An aspartate on a helix of the target, a bacterial methylated-DNA--protein-cysteine methyltransferase, stood out in this site: the first light-chain loop of an antibody Fv gathered around it, both packing against it and hydrogen bonding to it. Every structure here was modeled, and every statement about binding is a prediction drawn from those models rather than a measurement.

Target sequence: MTELFVDFIKTPIGLVEVKANVKGLVSIAFIDEAERIGGNNSEHTDEAVKQLDEYFRGQRKTFSLNLDANGTEFQESVWKALVDVPYGETASYGEIAKRIGKPKAMRAVGAANGRNPLAIVVPCHRIIGSTGKLVGYASGVDRKTFLLDLESS

Starting antibody: VH: QVQLQQSGPEVVKPGASVKMSCKASGYTFTSYAMHWVRQKPGQGLDWIGYIYPGTGDTDYDEKFKGKATLTSDTSTSTAYMELSSLRSEDTAVYYCARVLGVVVYPGSFAYWGQGTLVTVSS VL: DIVMTQSPDSLAVSLGERVTMNCKSSQSLLAEFGVLFYLAWYQQKPGQSPKLLIYWAVIRASGVPDRFSGSGSGTDFTLTISSVQAEDVAVYYCQQYKSGITFGGGTKLEIK

Predicted complex (target, then binder):
Amino acid sequence: MTELFVDFIKTPIGLVEVKANVKGLVSIAFIDEAERIGGNNSEHTDEAVKQLDEYFRGQRKTFSLNLDANGTEFQESVWKALVDVPYGETASYGEIAKRIGKPKAMRAVGAANGRNPLAIVVPCHRIIGSTGKLVGYASGVDRKTFLLDLESS
Amino acid sequence: QVQLQQSGPEVVKPGASVKMSCKASGYTFTSYAMHWVRQKPGQGLDWIGYIYPGTGDTDYDEKFKGKATLTSDTSTSTAYMELSSLRSEDTAVYYCARVLGVVVYPGSFAYWGQGTLVTVSS
Amino acid sequence: DIVMTQSPDSLAVSLGERVTMNCKSSQSLLAEFGVLFYLAWYQQKPGQSPKLLIYWAVIRASGVPDRFSGSGSGTDFTLTISSVQAEDVAVYYCQQYKSGITFGGGTKLEIK
């Protein structure tokens, strides 16, 4: 069994669970308090909690964390392109599809964006529709609005 | 620095139209909606509508449909509002305001122009 | 439309006093994630445009002094000035942005 380490941080938009293995972070997700299951922390979870705290306080714009979340080749290409969308900027699904060399794959990009295992650190909230209107976010549209407000402030 | 510079005061007669401007600087004009807000003398704030310069998309509060027309010119980073068929009750200060974040609507307003006073006087 | 009602219409206080003013919405402003509210507060000093003070009901905008704080939940919200300064003479407006955009009628703050 792969040992998982866990820690939690309360944020202005809810409780965030951070999970890591010995190599790095595998999950960053918003959870309900009732779903909280404790466990041992690690240097990876400690550093993630610290950097997330700095981010929500408006003090950090980029993350420096060891990541070990895995997906399909297509999913990982989307998440890699998401990381390149700078703090305070946005991109459309079509722009991401073009950047990964699959310009007709907008629906699949949206699905991969929604399956992002590392909320905030892989910035899926920075993807908006070409009209500037919100079109979805795995953790809820209201959280996406808050994160975009934070990054524009 | 984000700045919104509005055009100067207007004195017009009933029945006329007026077109005012809001020149934006210090940010990517096409990435944020521009909203307009009315404040009648000694009164509170009324939302008029928005334009998203990236697409030209607009929406209006019901009481301003047919009264206000929002446009923009992306080459000059300028938003415009035209008010038609002016009456004395349209005398007010009109503000442009940019939303805090990139979400077009709804939102809170981080940046405001200085206001344009429109006086409708016979 | 969500109706916003502010109270009181006006108040006068001495310098250094703690001030509270209230804003009530006709519907809950609670976000889906259940912890924050779609509510902003603005300060409008005489002859000036509005200035954003608070957003998400509790978050101070950049450059806003610590004496300003927002609180409340559901439909009932409060702006607090912990120790009023002379430069705080203004009208204060609340605004909801959960569904459409509507403002409260304002609370005028004066110094005795």
């Amino acid at each position: 069994m792969t040992e998982l380490f866990v820690d939690f941080i309360k944020t202005p938009i809810g409780l965030v669970e951070v999970k890591a293995n010995v190599k790095g972070l595998v999950s960053i997700a918003f959870i309900d308090e009732a779903e909280r299951i404790g466990g041992n922390n690690s240097e990876h979870t400690d550093e993630a909690v610290k950097q997330l705290d700095e981010y929500f306080r408006g003090q950090r714009k980029t993350f420096s964390l060891n990541l070990d979340a895995n997906g399909t080749e297509f999913q990982e290409s989307v998440w890699k392109a998401l990381v390149d969308v700078p703090y305070g900027e946005t991109a459309s699904y079509g722009e991401i599809a073009k950047r990964i060399g699959k310009p007709k794959a907008m629906r699949a990009v949206g699905a991969a964006n929604g399956r992002n295992p590392l909320a905030i650190v892989v910035p899926c909230h920075r993807i908006i529709g070409s009209t500037g209107k919100l079109v979805g976010y795995a953790s809820g549209v209201d959280r996406k609005t808050f994160l975009l407000d934070l990054e524009s402030s | 620095q984000v700045q919104l510079q509005q055009s100067g005061p207007e004195v017009v007669k009933p029945g006329a139209s007026v077109k005012m401007s809001c020149k934006a600087s210090g940010y990517t004009f096409t990435s944020y909606a521009m909203h307009w807000v009315r404040q009648k003398p000694g009164q509170g704030l009324d939302w008029i509508g928005y334009i998203y310069p990236g697409t030209g998309d607009t929406d209006y509060d019901e009481k301003f449909k047919g009264k206000a027309t929002l446009t923009s010119d992306t080459s000059t980073s300028t938003a415009y509002m035209e008010l038609s068929s002016l009456r004395s009750e349209d005398t007010a200060v009109y503000y442009c305001a940019r939303v805090l974040g990139v979400v077009v609507y709804p939102g809170s307003f981080a940046y405001w122009g200085q206001g344009t006073l429109v006086t409708v006087s016979s | 439309d969500i109706v916003m009602t502010q109270s009181p219409d006006s108040l006068a206080v001495s310098l250094g006093e703690r001030v509270t003013m209230n804003c009530k919405s006709s519907q809950s402003l609670l976000a889906e994630f259940g912890v924050l509210f779609y509510l902003a507060w603005y300060q409008q000093k005489p002859g000036q445009s509005p200035k954003l003070l608070i957003y998400w009901a509790v978050i101070r905008a950049s450059g806003v002094p610590d004496r300003f704080s927002g609180s409340g939940s559901g439909t009932d919200f409060t702006l607090t000035i912990s120790s009023v300064q002379a430069e705080d003479v203004a009208v204060y407006y609340c605004q909801q942005y959960k569904s459409g955009i509507t403002f409260g009628g304002g609370t005028k703050l004066e110094i005795k």

With each chain numbered sequentially rather than by an antibody scheme, that aspartate was target D142. The light chain also covered target T145, F146 and D149 on the same helix, and the loop residues P12 and I13. The heavy chain reached from the end of the helix to the target loop running from T131 to L134. Each mutant was built on and compared with the reference, the best design up to that point.

Once heavy-chain G101→D and light-chain Y55→L were introduced together, binding was expected to decrease relative to the reference. The glycine had lain at the edge of contact with target L148, D149 and S152, and the tyrosine had grazed target S153. The mutant could not be placed reliably. A new carboxylate near target D149 may have been repelled, but neither change was tested alone.

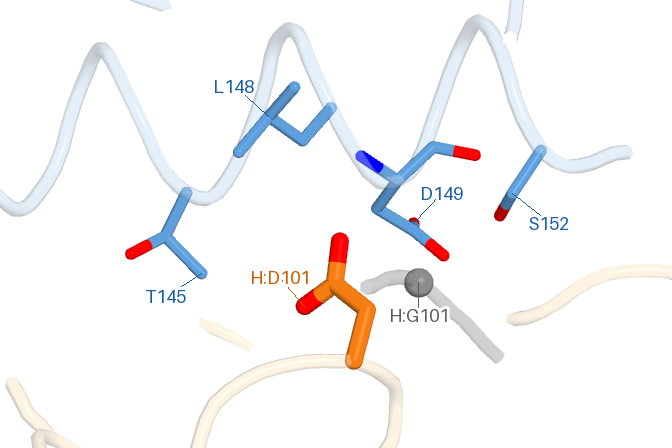
Heavy-chain G101→D, with the old residue in gray, the new side chain in orange, and target T145, L148, D149 and S152 in blue. Each close-up shows one of several predicted models, with close polar atoms joined by dashes; some don't hold up in repeat predictions, and the text doesn't count them.

Given heavy-chain T55→L and V104→K, the model expected diminished binding. The threonine had rested on target T131 and the valine on target G132. Both replacements were longer, and one was charged, so they may have fitted this loop poorly. No dependable structure emerged to show which mattered.

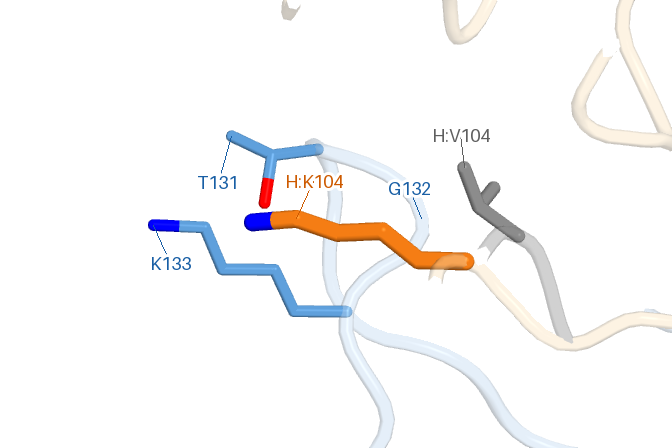
Heavy-chain V104→K beside target T131, G132 and K133.

The antibody was altered by heavy-chain T55→N and V103→T, and its predicted grip tightened. This mutant became the reference. The asparagine kept the contact with target T131. Heavy-chain V103 had lain against target L134 and T145, whereas the threonine met target I128 and G132 and hydrogen bonded to the G132 backbone. The backbone of heavy-chain G101 also gained a hydrogen bond to target D149. Threonine offers a hydroxyl within valine's shape, which plausibly suited an exposed loop backbone, but the gain belonged to the pair of changes.

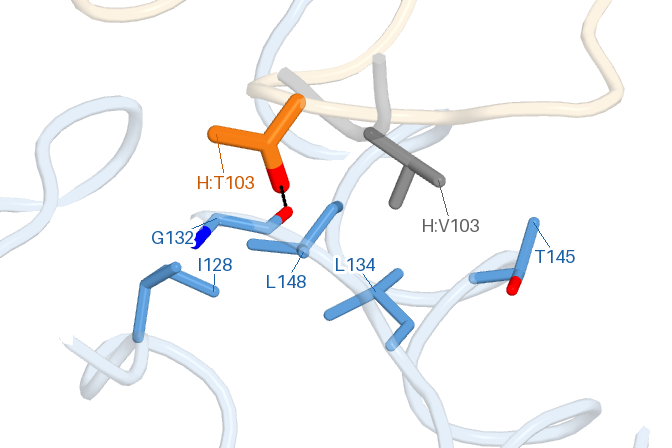
Heavy-chain V103→T among target I128, G132, L134, T145 and L148.

All told, the heavy-chain Y52→F mutant was predicted to bind more weakly. The tyrosine had leaned on target T131 and G132. Phenylalanine removes only the hydroxyl, for which no hydrogen bond had been seen, and the mutant's placement was uncertain. The contacts did not explain the loss.

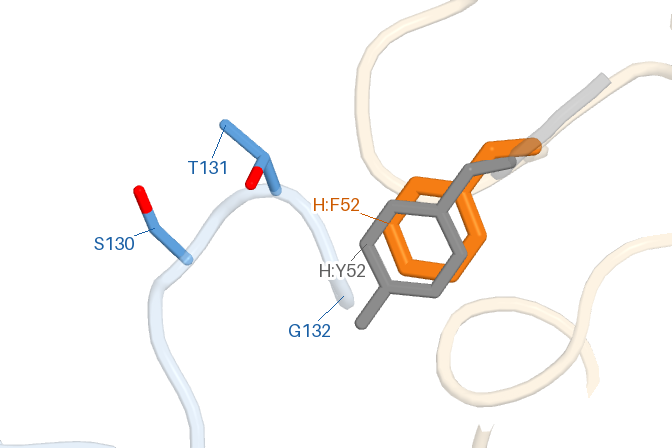
Heavy-chain Y52→F near target S130, T131 and G132.

With heavy-chain G101→I, computed affinity fell far below that of the reference. The glycine had been hydrogen bonded through its backbone to target D149, and the mutant yielded no trustworthy arrangement. Glycine permits close approach and unusual backbone angles, either of which a bulky, β-branched residue could have denied the loop.

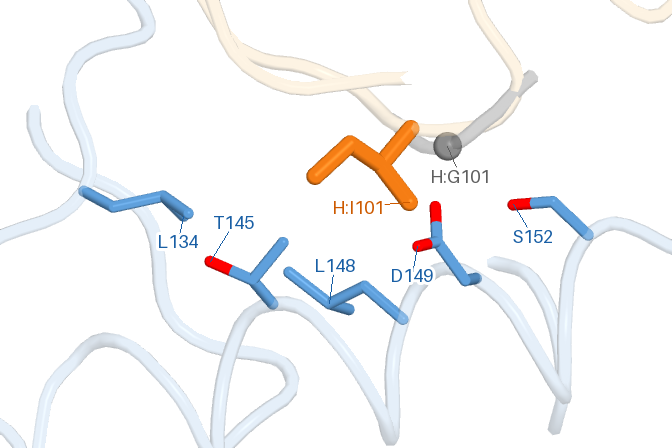
Heavy-chain G101→I with target L134, T145, L148, D149 and S152.

Carrying heavy-chain Y50→R, the modeled complex appeared much less stable than the reference. The tyrosine had only brushed target K133. Arginine would have brought a positive charge near that lysine, making repulsion a reasonable inference, although the model settled on no clear binding geometry.

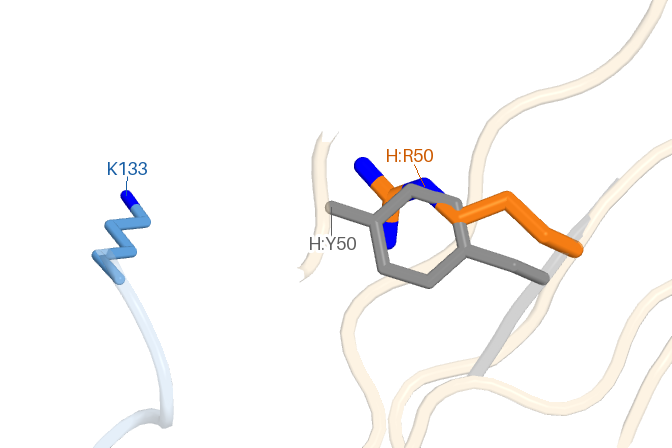
Heavy-chain Y50→R and target K133.

Once heavy-chain Y32→G was made, binding was expected to decrease. The ring had made only glancing contact with target G88 and S152, and the mutant could not be positioned with confidence. So little contact hardly explained the result. The tyrosine may instead have supported the antibody's own loops, which glycine would have left more flexible.

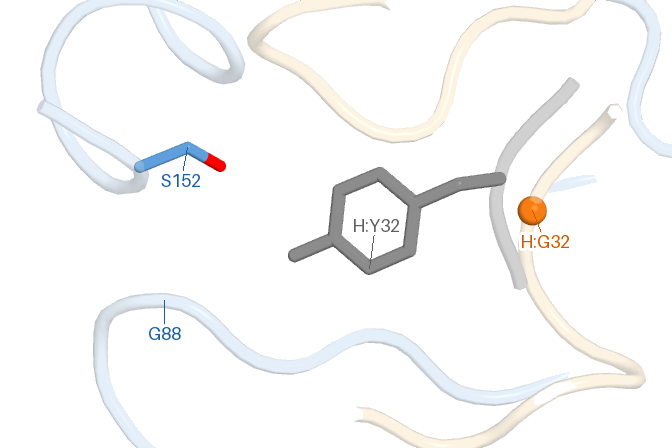
Heavy-chain Y32→G near target G88 and S152.

Given light-chain V35→L, the model expected improved binding, and the change was carried forward. Valine had touched target I13, while leucine reached both I13 and P12. These neighbors present a nonpolar surface, and the extra carbon probably let the side chain cover more of it.

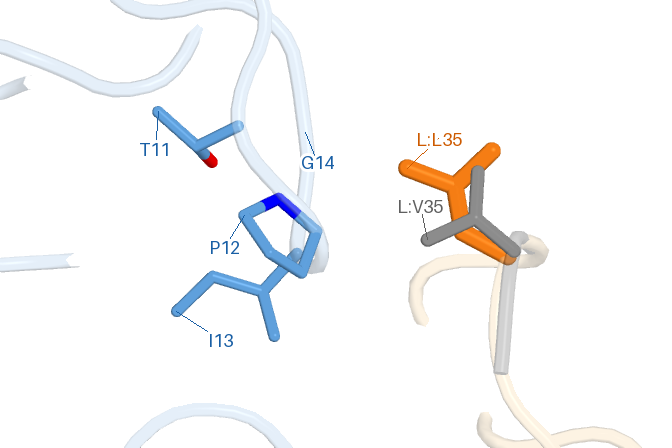
Light-chain V35→L beside target T11, P12, I13 and G14.

The antibody was altered by heavy-chain L100→K, and its predicted grip stayed about as it was. Leucine had packed against target D149 and S152. Lysine hydrogen bonded to the backbones of both and formed further hydrogen bonds with S152. The new polar contacts may only have repaid the lost packing and the cost of taking a charge out of water. The reference kept its leucine.

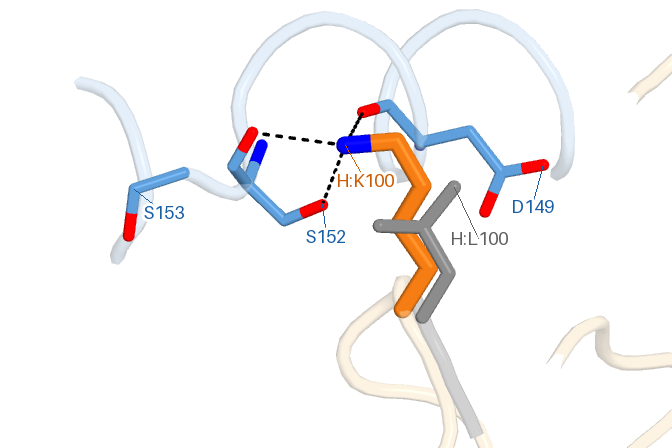
Heavy-chain L100→K with target D149, S152 and S153.

All told, the light-chain E32→D mutant was predicted to bind more strongly, and it became the reference. Both residues lay against target D142, made a backbone hydrogen bond to it, and held a negative charge close to its own. The unchanged contacts left the gain unexplained. The shorter side chain may have fitted more comfortably, but the like charges remained neighbors.

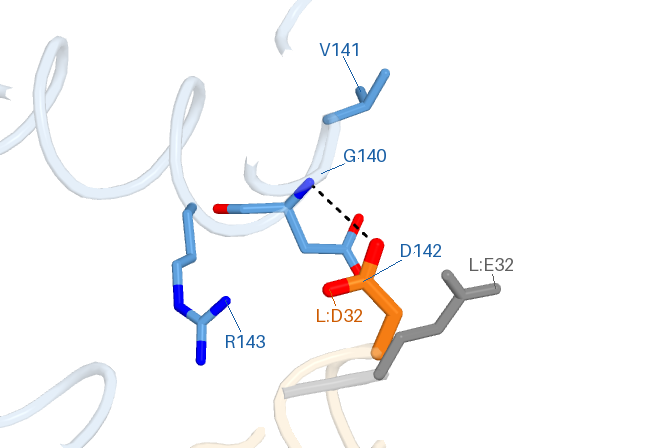
Light-chain E32→D beside target G140, V141, D142 and R143.

With heavy-chain Y52→F made on this newer reference, computed affinity was roughly matched, and the change was not kept. Here the tyrosine touched target G132, and phenylalanine added T131, while heavy-chain T103 lost the contact it had by then made with target L134. These shifts may have offset each other. Beside the earlier loss, the result suggested that the hydroxyl's value depended on the rest of the design.

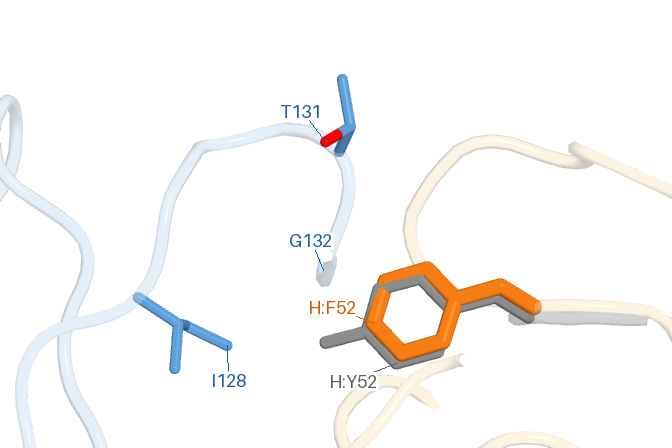
Heavy-chain Y52→F near target I128, T131 and G132.

Carrying light-chain I59→F, the modeled complex appeared about as stable as the reference. The ring retained isoleucine's contact with target F146 and extended to P12. Elsewhere, heavy-chain L100 gained contact with target S152, and light-chain Y55 hydrogen bonded to target S153. Why these additions brought no clear benefit was not evident, and isoleucine stayed.

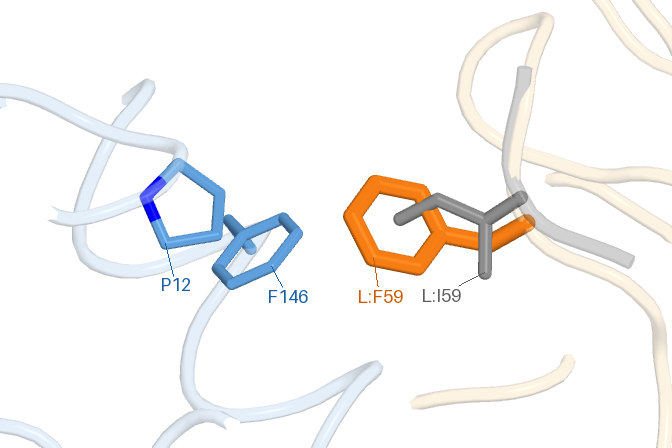
Light-chain I59→F with target P12 and F146.

Once heavy-chain G101→I was introduced into the current reference, binding was expected to decrease sharply. This time the model showed the exchange: isoleucine packed against target T145 and L148, but the backbone hydrogen bond to target D149 was gone. The side chain probably held the loop away from the helix, at a cost that new nonpolar contact could not recover.

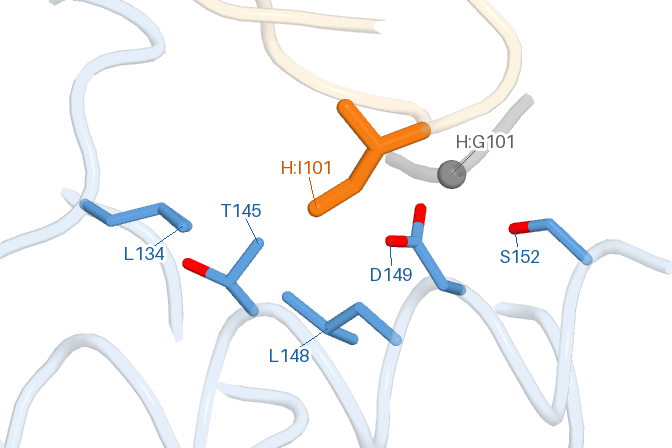
Heavy-chain G101→I among target L134, T145, L148, D149 and S152.

Given heavy-chain Y52→F and G101→I together, the model expected greatly diminished binding. Phenylalanine again touched target T131 and G132. Isoleucine met target T145, L148 and D149 without the glycine's hydrogen bond. Added packing of heavy-chain L100 on target S152, and of light-chain W56 on target D149, did not compensate. Since Y52→F alone had been about neutral on this reference and G101→I alone severely damaging, the isoleucine was the likely cause.

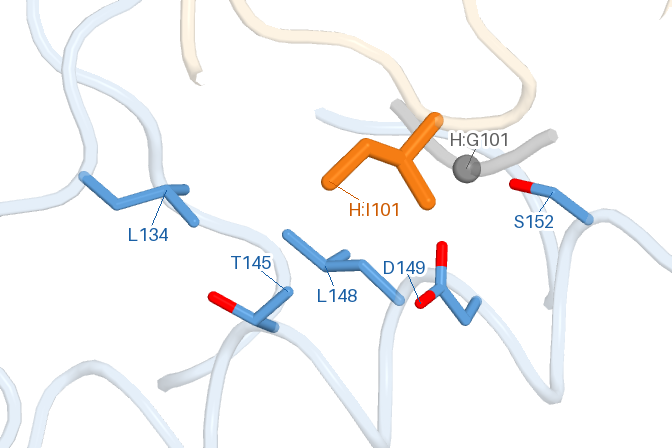
Heavy-chain G101→I in the double mutant, with target L134, T145, L148, D149 and S152.

The best design overall carried heavy-chain T55→N and V103→T with light-chain V35→L and E32→D. It was predicted to bind far better than the starting antibody, although its interface was modeled with only moderate confidence. In that model, heavy-chain N55 hydrogen bonded to the backbone of target S130 and T131, while heavy-chain T103 rested on target L134 without its earlier bond to G132.

Final antibody: VH: QVQLQQSGPEVVKPGASVKMSCKASGYTFTSYAMHWVRQKPGQGLDWIGYIYPGNGDTDYDEKFKGKATLTSDTSTSTAYMELSSLRSEDTAVYYCARVLGVTVYPGSFAYWGQGTLVTVSS VL: DIVMTQSPDSLAVSLGERVTMNCKSSQSLLADFGLLFYLAWYQQKPGQSPKLLIYWAVIRASGVPDRFSGSGSGTDFTLTISSVQAEDVAVYYCQQYKSGITFGGGTKLEIK

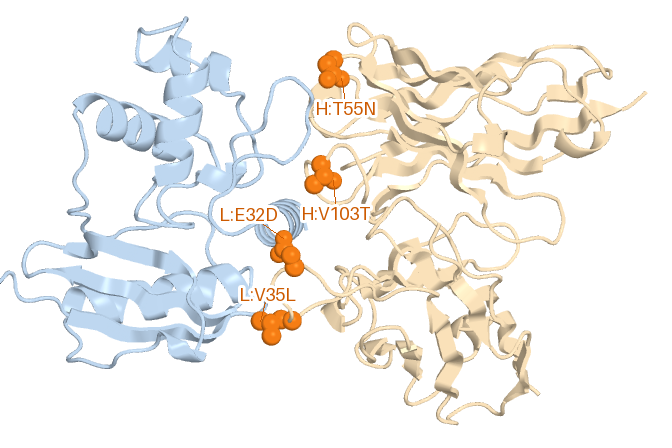
The whole final complex, with the target in pale blue, the antibody in pale orange, and side chains that differ from the start as orange spheres.

The predictions favored nonpolar cover over target P12, I13 and F146, supplied by light-chain F33, L35, L36, W56 and I59. Leucine was preferred to valine at light-chain 35, whereas a ring at 59 offered no advantage. Along the helix, light-chain D32 and Y38 hydrogen bonded to target D142, with aspartate preferred to glutamate, and light-chain W56 and heavy-chain G101 did the same for target D149. The roles of light-chain F33, L36, Y38 and W56 rested on modeled contacts alone, since none was varied. Against the target loop from S130 to L134, the small polar pair of heavy-chain N55 and T103 was favored, while heavy-chain 100, at the helix end, accepted leucine or lysine.

In the heavy chain, the predictions argued against arginine at 50, glycine at 32, and leucine at 55 combined with lysine at 104, and they gave no reason to replace tyrosine at 52. Most consistently, they favored keeping glycine at heavy-chain 101, where the absence of a side chain appeared to let the backbone reach target D149.